# Fitting a minibinder to the strands of a LAGLIDADG protein

A methionine lies on one strand of the target site, offering a flexible, greasy side chain on a surface that also carries tyrosines and positively charged groups. The target is a homing endonuclease LAGLIDADG domain-containing protein from the Parcubacteria group, and the binder is a mostly helical protein of 72 residues.

Target sequence: MSNKSEFYRAVRDETYRTREEIRDRITDEYILGLFEGEGCFGNMRDGRGNQVPAFMLKMHVRDKELIEGIRDYLGVPDRVYEYKHGGRHYALLQIRDIGTLKNKIVPIFHTKLLGHKGTQLEAWLKKYPYLRGLHQK

Starting binder: RREYYQLGFELLVRAPDPEEAFRALAEELMAKGMSEEEAKEEADEIFGAFFELFDENGELTLDQVLEYAENN

All structures and binding outcomes here are computed, not measured. Each trial makes a substitution in the current lead, meaning the best design so far, and is judged against it.

## The third helix and the target's strands

In the starting design, Phe51 on the binder's third helix rests against target Tyr81, Tyr83 and Leu92. What verdict describes the predicted effect of F51I on binding?

Decline, and a large one. The binder can no longer be placed on the target with confidence. Isoleucine is still hydrophobic, so the likely problem is shape: a short, branched side chain cannot offer the tyrosines a broad, flat ring.

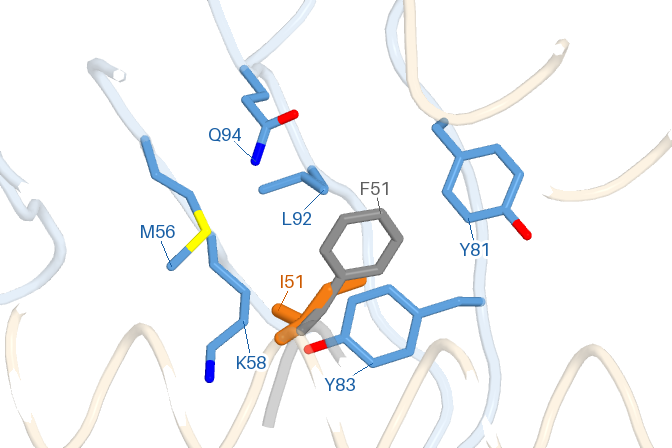
F51I is shown with target Tyr81, Tyr83 and Leu92, with the old side chain in gray, the new one in orange and target residues in blue. These views use one predicted model apiece and draw its polar contacts as dashes; the text goes by what most predictions agree on, which may be fewer bonds.

Next door, binder Glu52 forms a salt bridge with target Lys58 and leans on target His85. Does E52A make a better or a worse binder?

Neither; predicted binding stays comparable. Alanine loses the salt bridge but still touches the histidine, while binder Leu62 gains a backbone hydrogen bond with target Arg45 and contact with target Gly47. The bridge may be dispensable, or these gains may offset its loss. The current lead keeps Glu52.

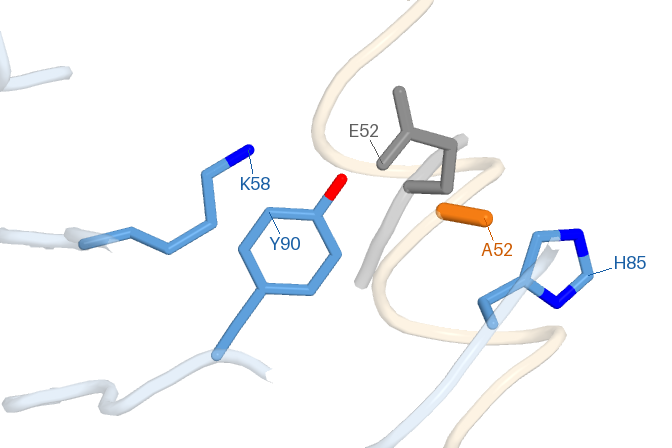
E52A is shown with target Lys58, His85 and Tyr90.

Binder Ala49, on the same helix, only grazes target His85. If we make A49H, do we lose affinity?

Yes, predicted affinity falls, and alanine stays. The new histidine does make fuller contact with target His85, but that contact may not repay the cost of fitting a larger, polar ring into the interface.

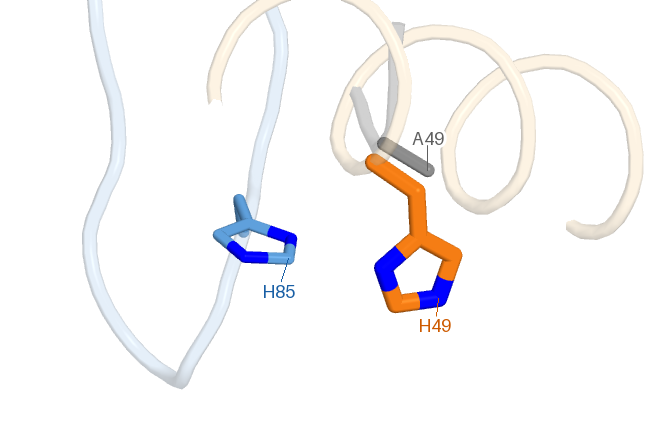
A49H appears beside target His85.

Farther along, binder Phe54 covers a patch formed by target Gly42, Asn43, Met44, Ala54 and Met56. What is F54N expected to do to binding?

Weaken it, and severely. No reliable bound arrangement emerges. Asparagine is small and polar, so it probably leaves this largely nonpolar patch poorly covered while giving up favorable contact with water.

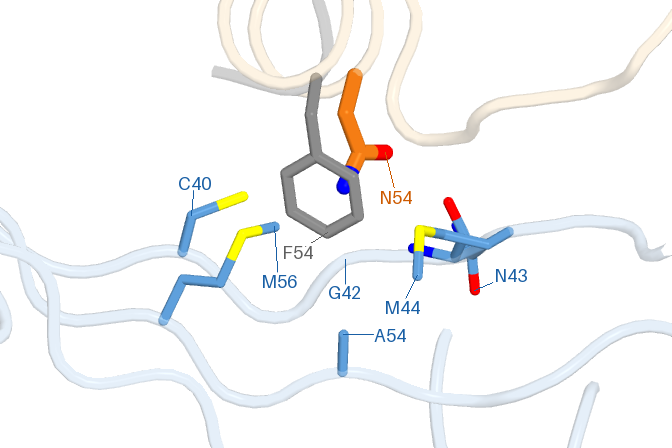
F54N is drawn with target Gly42, Asn43, Met44, Ala54 and Met56.

## Around the target's tyrosines

From the second helix, binder Phe22 also reaches target Tyr81. Would you expect F22V to give a better or a worse binder?

A far worse one, by prediction, with no dependable placement on the target. Valine is probably too short to reach the tyrosine, and it is also less comfortable in a helix.

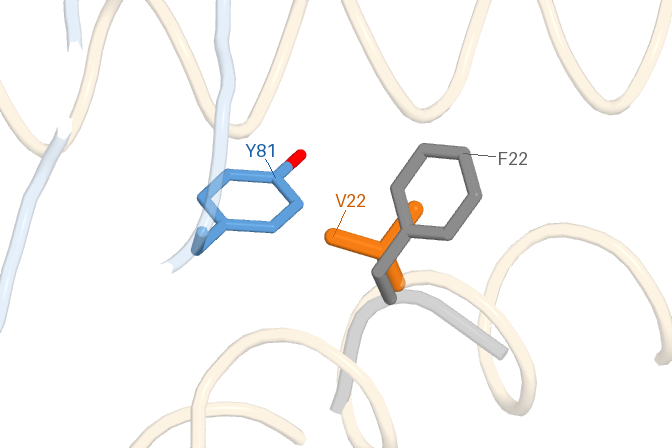
F22V is shown next to target Tyr81.

The current lead is still the starting design, with its Phe51 against target Tyr81, Tyr83 and Leu92. Does F51Y cost us affinity?

Yes, modelled affinity drops, and the bound arrangement becomes uncertain. Tyrosine keeps the ring and adds only a hydroxyl, which suggests that this spot lacks either the room or a hydrogen-bonding partner for a polar tip.

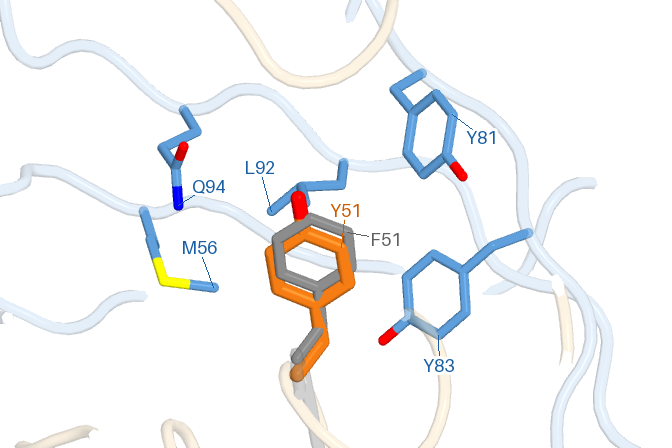
F51Y is drawn among target Met56, Tyr81, Tyr83, Leu92 and Gln94.

F51N replaces that same binder ring, between the target's tyrosines and leucine, with a small amide. Which word sums up the predicted consequence?

Decline. Again there is no trustworthy complex to inspect. Taken together, the isoleucine, tyrosine and asparagine results suggest that binder position 51 needs a side chain that is both aromatic and nonpolar, and Phe51 stays.

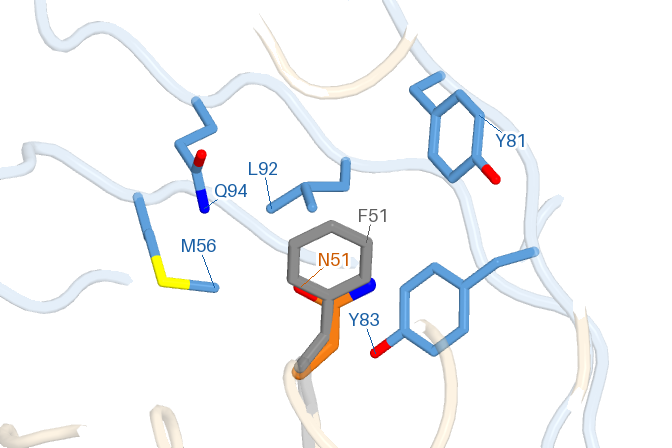
F51N appears with target Tyr81, Tyr83 and Leu92.

## The charged and polar surroundings

Binder Ala15 lies in a loop, where its backbone hydrogen-bonds to target Arg96. Is the binder better or worse with A15K?

Worse, according to the prediction. The backbone bond survives, and binder Pro16 even gains contact with the arginine, so the contacts do not explain the drop. Repulsion between the new lysine and the arginine is one possibility.

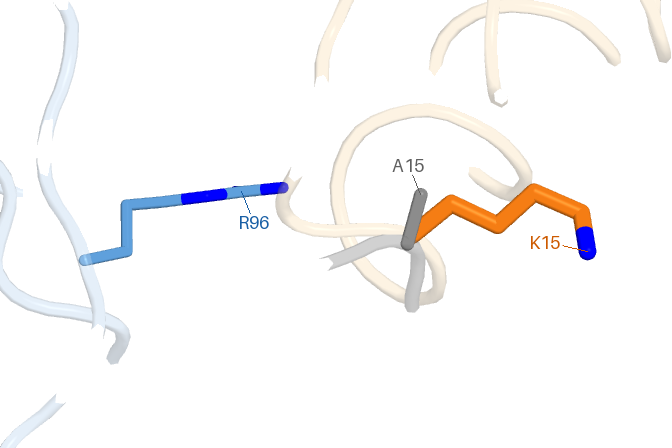
A15K is shown beside target Arg96.

Back on the third helix, binder Glu52 pairs with target Lys58 and touches target His85. If we make E52K, is affinity lost?

Yes, predicted affinity falls steeply, and the binder finds no convincing position. Since alanine is tolerated here, losing the salt bridge is unlikely to be the whole reason. A long, positive side chain facing target Lys58 is the more plausible cause.

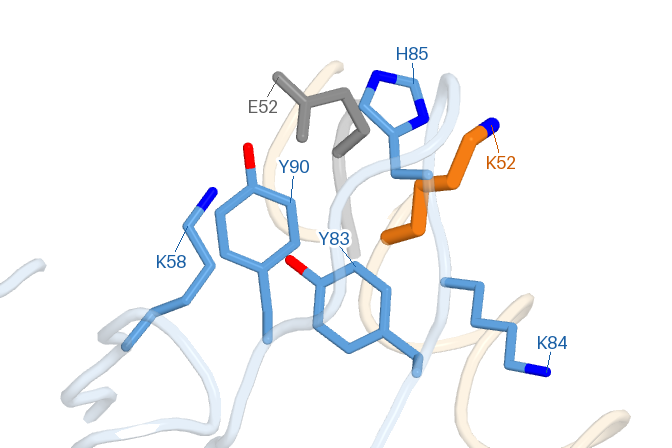
E52K is drawn with target Lys58, Tyr83, Lys84 and His85.

On the binder's strand, Glu59 lies against target Asn43 and forms a salt bridge with target Lys127. How would you describe the computed effect of E59H?

Decline. Histidine only brushes target Asn43, the bridge is gone, and the binder shifts. Binder Asp17 and Pro18 now meet target Tyr81 and Tyr83, respectively, and binder Glu19 leaves target Arg79 to hydrogen-bond with target His85. The links from binder Ala15 to target Arg96 and from binder Pro18 to target Gln94 disappear. The glutamate may therefore help hold the whole binder in position.

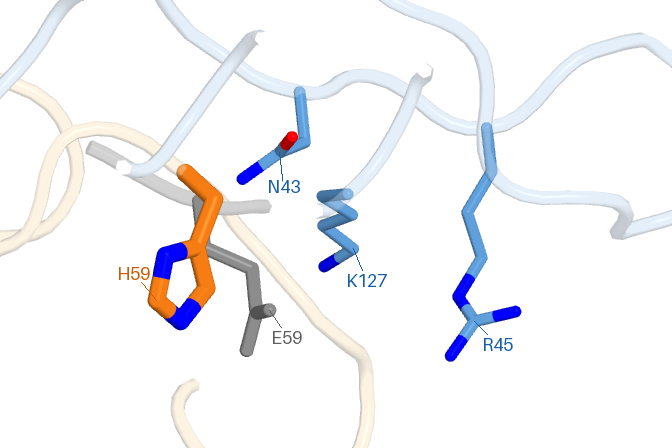
E59H appears with target Asn43, Arg45 and Lys127.

Binder Gly48, in the third helix, sits just within reach of target Tyr83, Lys84 and His85. Does G48L turn this into a better or a worse binder?

A much worse one in the prediction, with no credible bound arrangement. Light contact need not mean spare room: glycine probably lets the helix approach the target more closely than leucine would allow.

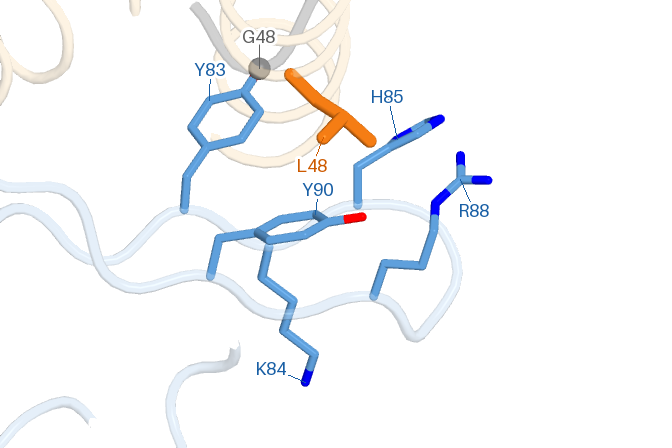
G48L is shown with target Tyr83, Lys84 and His85.

In a loop of the still unchanged lead, Asp17 makes glancing contact with target Arg96. Do we give up affinity with D17N?

No, we are predicted to gain it. Asparagine touches the arginine just as lightly. Elsewhere, binder Asp44 meets target Tyr83 and the backbone of binder Glu45 hydrogen-bonds to target His85, while binder Glu19 loses contact with target Arg79. The local contacts do not explain the gain, though removing the charge may let the binder settle differently. D17N is carried forward in the current lead.

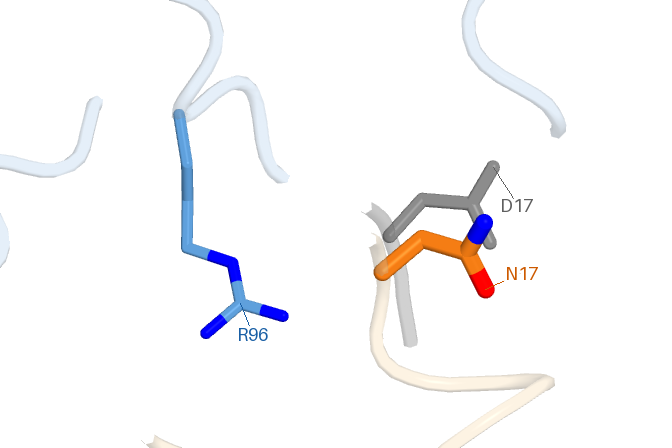
D17N is drawn beside target Arg96.

In this new lead, binder Glu52 retains its salt bridge to target Lys58. What verdict fits the predicted effect of E52D?

Decline. Aspartate keeps the bridge and both touches and hydrogen-bonds to target His85, and binder Glu19 returns to target Arg79. However, the contacts just gained by binder Asp44 and Glu45 vanish. The shorter side chain may pull the helix into a less favorable position to reach its partners, a demand alanine would not make. Glu52 stays.

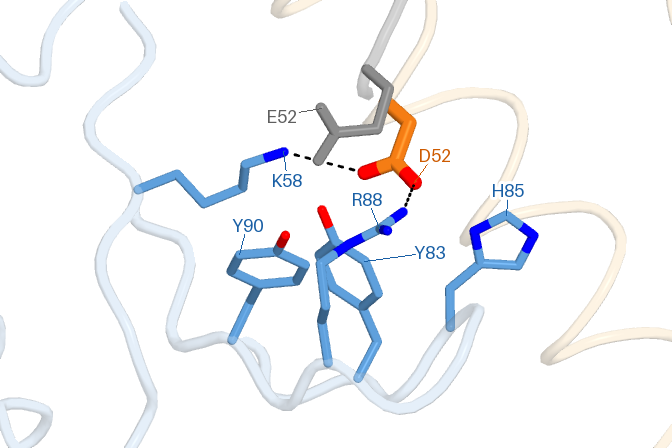
E52D appears with target Lys58, Tyr83 and His85.

## Around the target's methionines

Binder Leu12, on the first helix, rests on target Met44 and hydrogen-bonds through its backbone to target Arg96. Should L12Y give a better or a worse binder?

A far worse one, as computed. Tyrosine keeps those interactions, lies against target Arg96 and hydrogen-bonds to target Gln94. Binder Glu59 also gains a hydrogen bond to target Asn43, while binder Asp44 leaves target Tyr83. These changes hardly account for so large a drop, although the bulky ring might strain the fit. Leucine is retained.

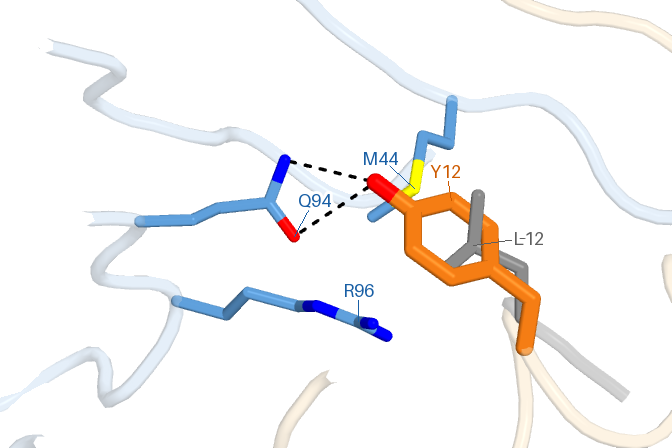
L12Y is shown with target Met44, Gln94 and Arg96.

In the current lead, binder Phe54 spans target Cys40, Gly42, Asn43, Met44, Ala54 and Met56. If we make F54M, does affinity suffer?

No, predicted affinity rises. Methionine covers a narrower patch, target Gly42, Met44 and Met56, while binder Phe9 and Val13 close in on target Met44. Binder Leu60 loses contact with that methionine, as binder Asp55 does with target Met56. Unlike asparagine, methionine keeps the position hydrophobic, and its flexibility may let the first helix fit more snugly. The current lead becomes D17N+F54M.

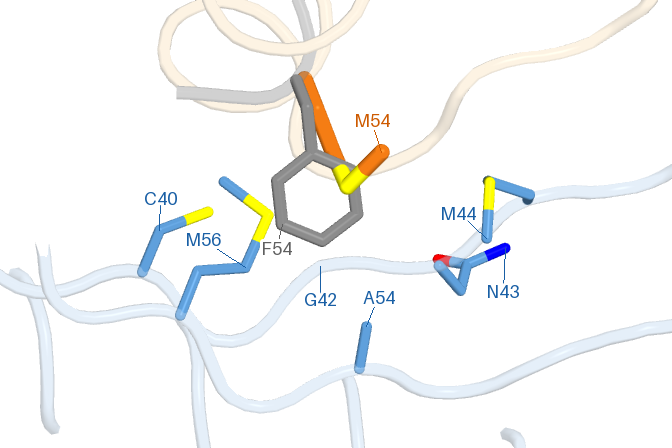
F54M is drawn with target Cys40, Gly42, Asn43, Met44, Ala54 and Met56.

The adjacent binder residue, Asp55, forms a salt bridge with target Lys58. What is the predicted consequence of D55L?

Improvement. Leucine gives up the bridge and lies against target Met56 and Lys58. Binder Phe51 now reaches target Met56 too, binder Met54 trades target Gly42 for Asn43, and binder Asp44 loses target Tyr83. Lysine has a long hydrocarbon stem, and covering it along with the methionine is plausibly worth more than a charge pair that competes with water. D55L is kept.

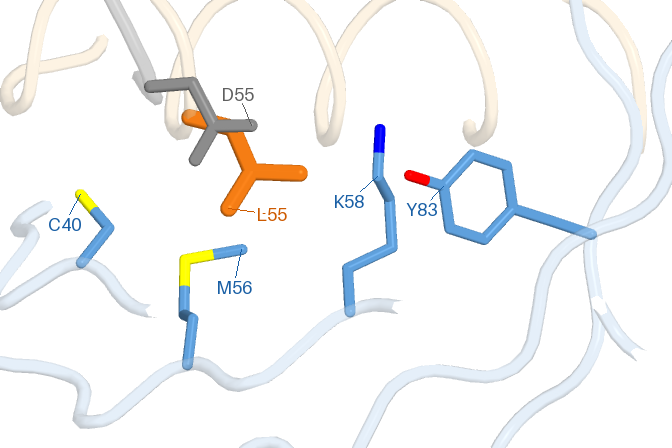
D55L appears with target Cys40, Met56, Lys58 and Tyr83.

## The interface as a whole

The best design overall is D17N+F54M+D55L. It is predicted to bind far better than the starting design, and its interface is modelled with confidence.

Final binder: RREYYQLGFELLVRAPNPEEAFRALAEELMAKGMSEEEAKEEADEIFGAFFELMLENGELTLDQVLEYAENN

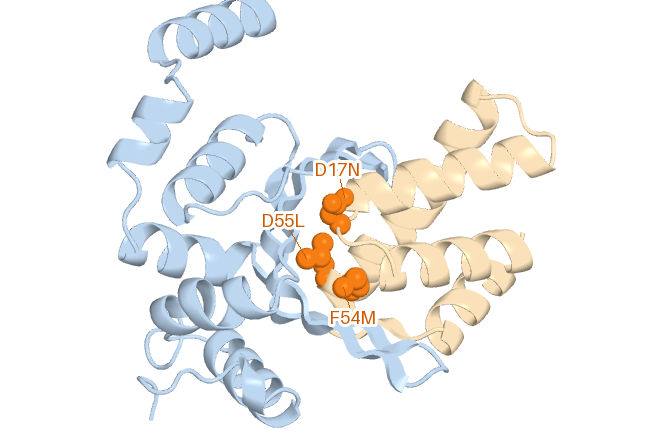
The whole final complex is shown with the target in pale blue, the binder in pale orange and the side chains changed by D17N+F54M+D55L as orange spheres.

The predictions favor a continuous nonpolar face over the target's strands. Binder Phe22 and Phe51 supply plain aromatic rings to the region around target Tyr81. A flexible methionine at binder position 54 and a leucine at 55 cover target Met56, and binder Phe9, Leu12, Val13 and Met54 gather around target Met44.

Polar contacts frame that face. The backbone of binder Gly58 and Leu60 pairs with the target strand carrying Asn43 and Arg45, and the backbone of binder Leu12 and Ala15 holds target Arg96. Glutamate suits binder position 59, where it ends up paired with target Arg45, and position 52, opposite target Lys58, though alanine does about as well there in the starting design. Neutral asparagine is preferred to aspartate at binder position 17.

The predictions argue against lysine at binder positions 15 and 52, aspartate at 52, histidine at 59, smaller branched side chains at 22 and 51, polar groups at 51 and 54, and extra bulk at 12, 48 and 49. On this surface they favor a good fit of shape and charge over simply adding contacts.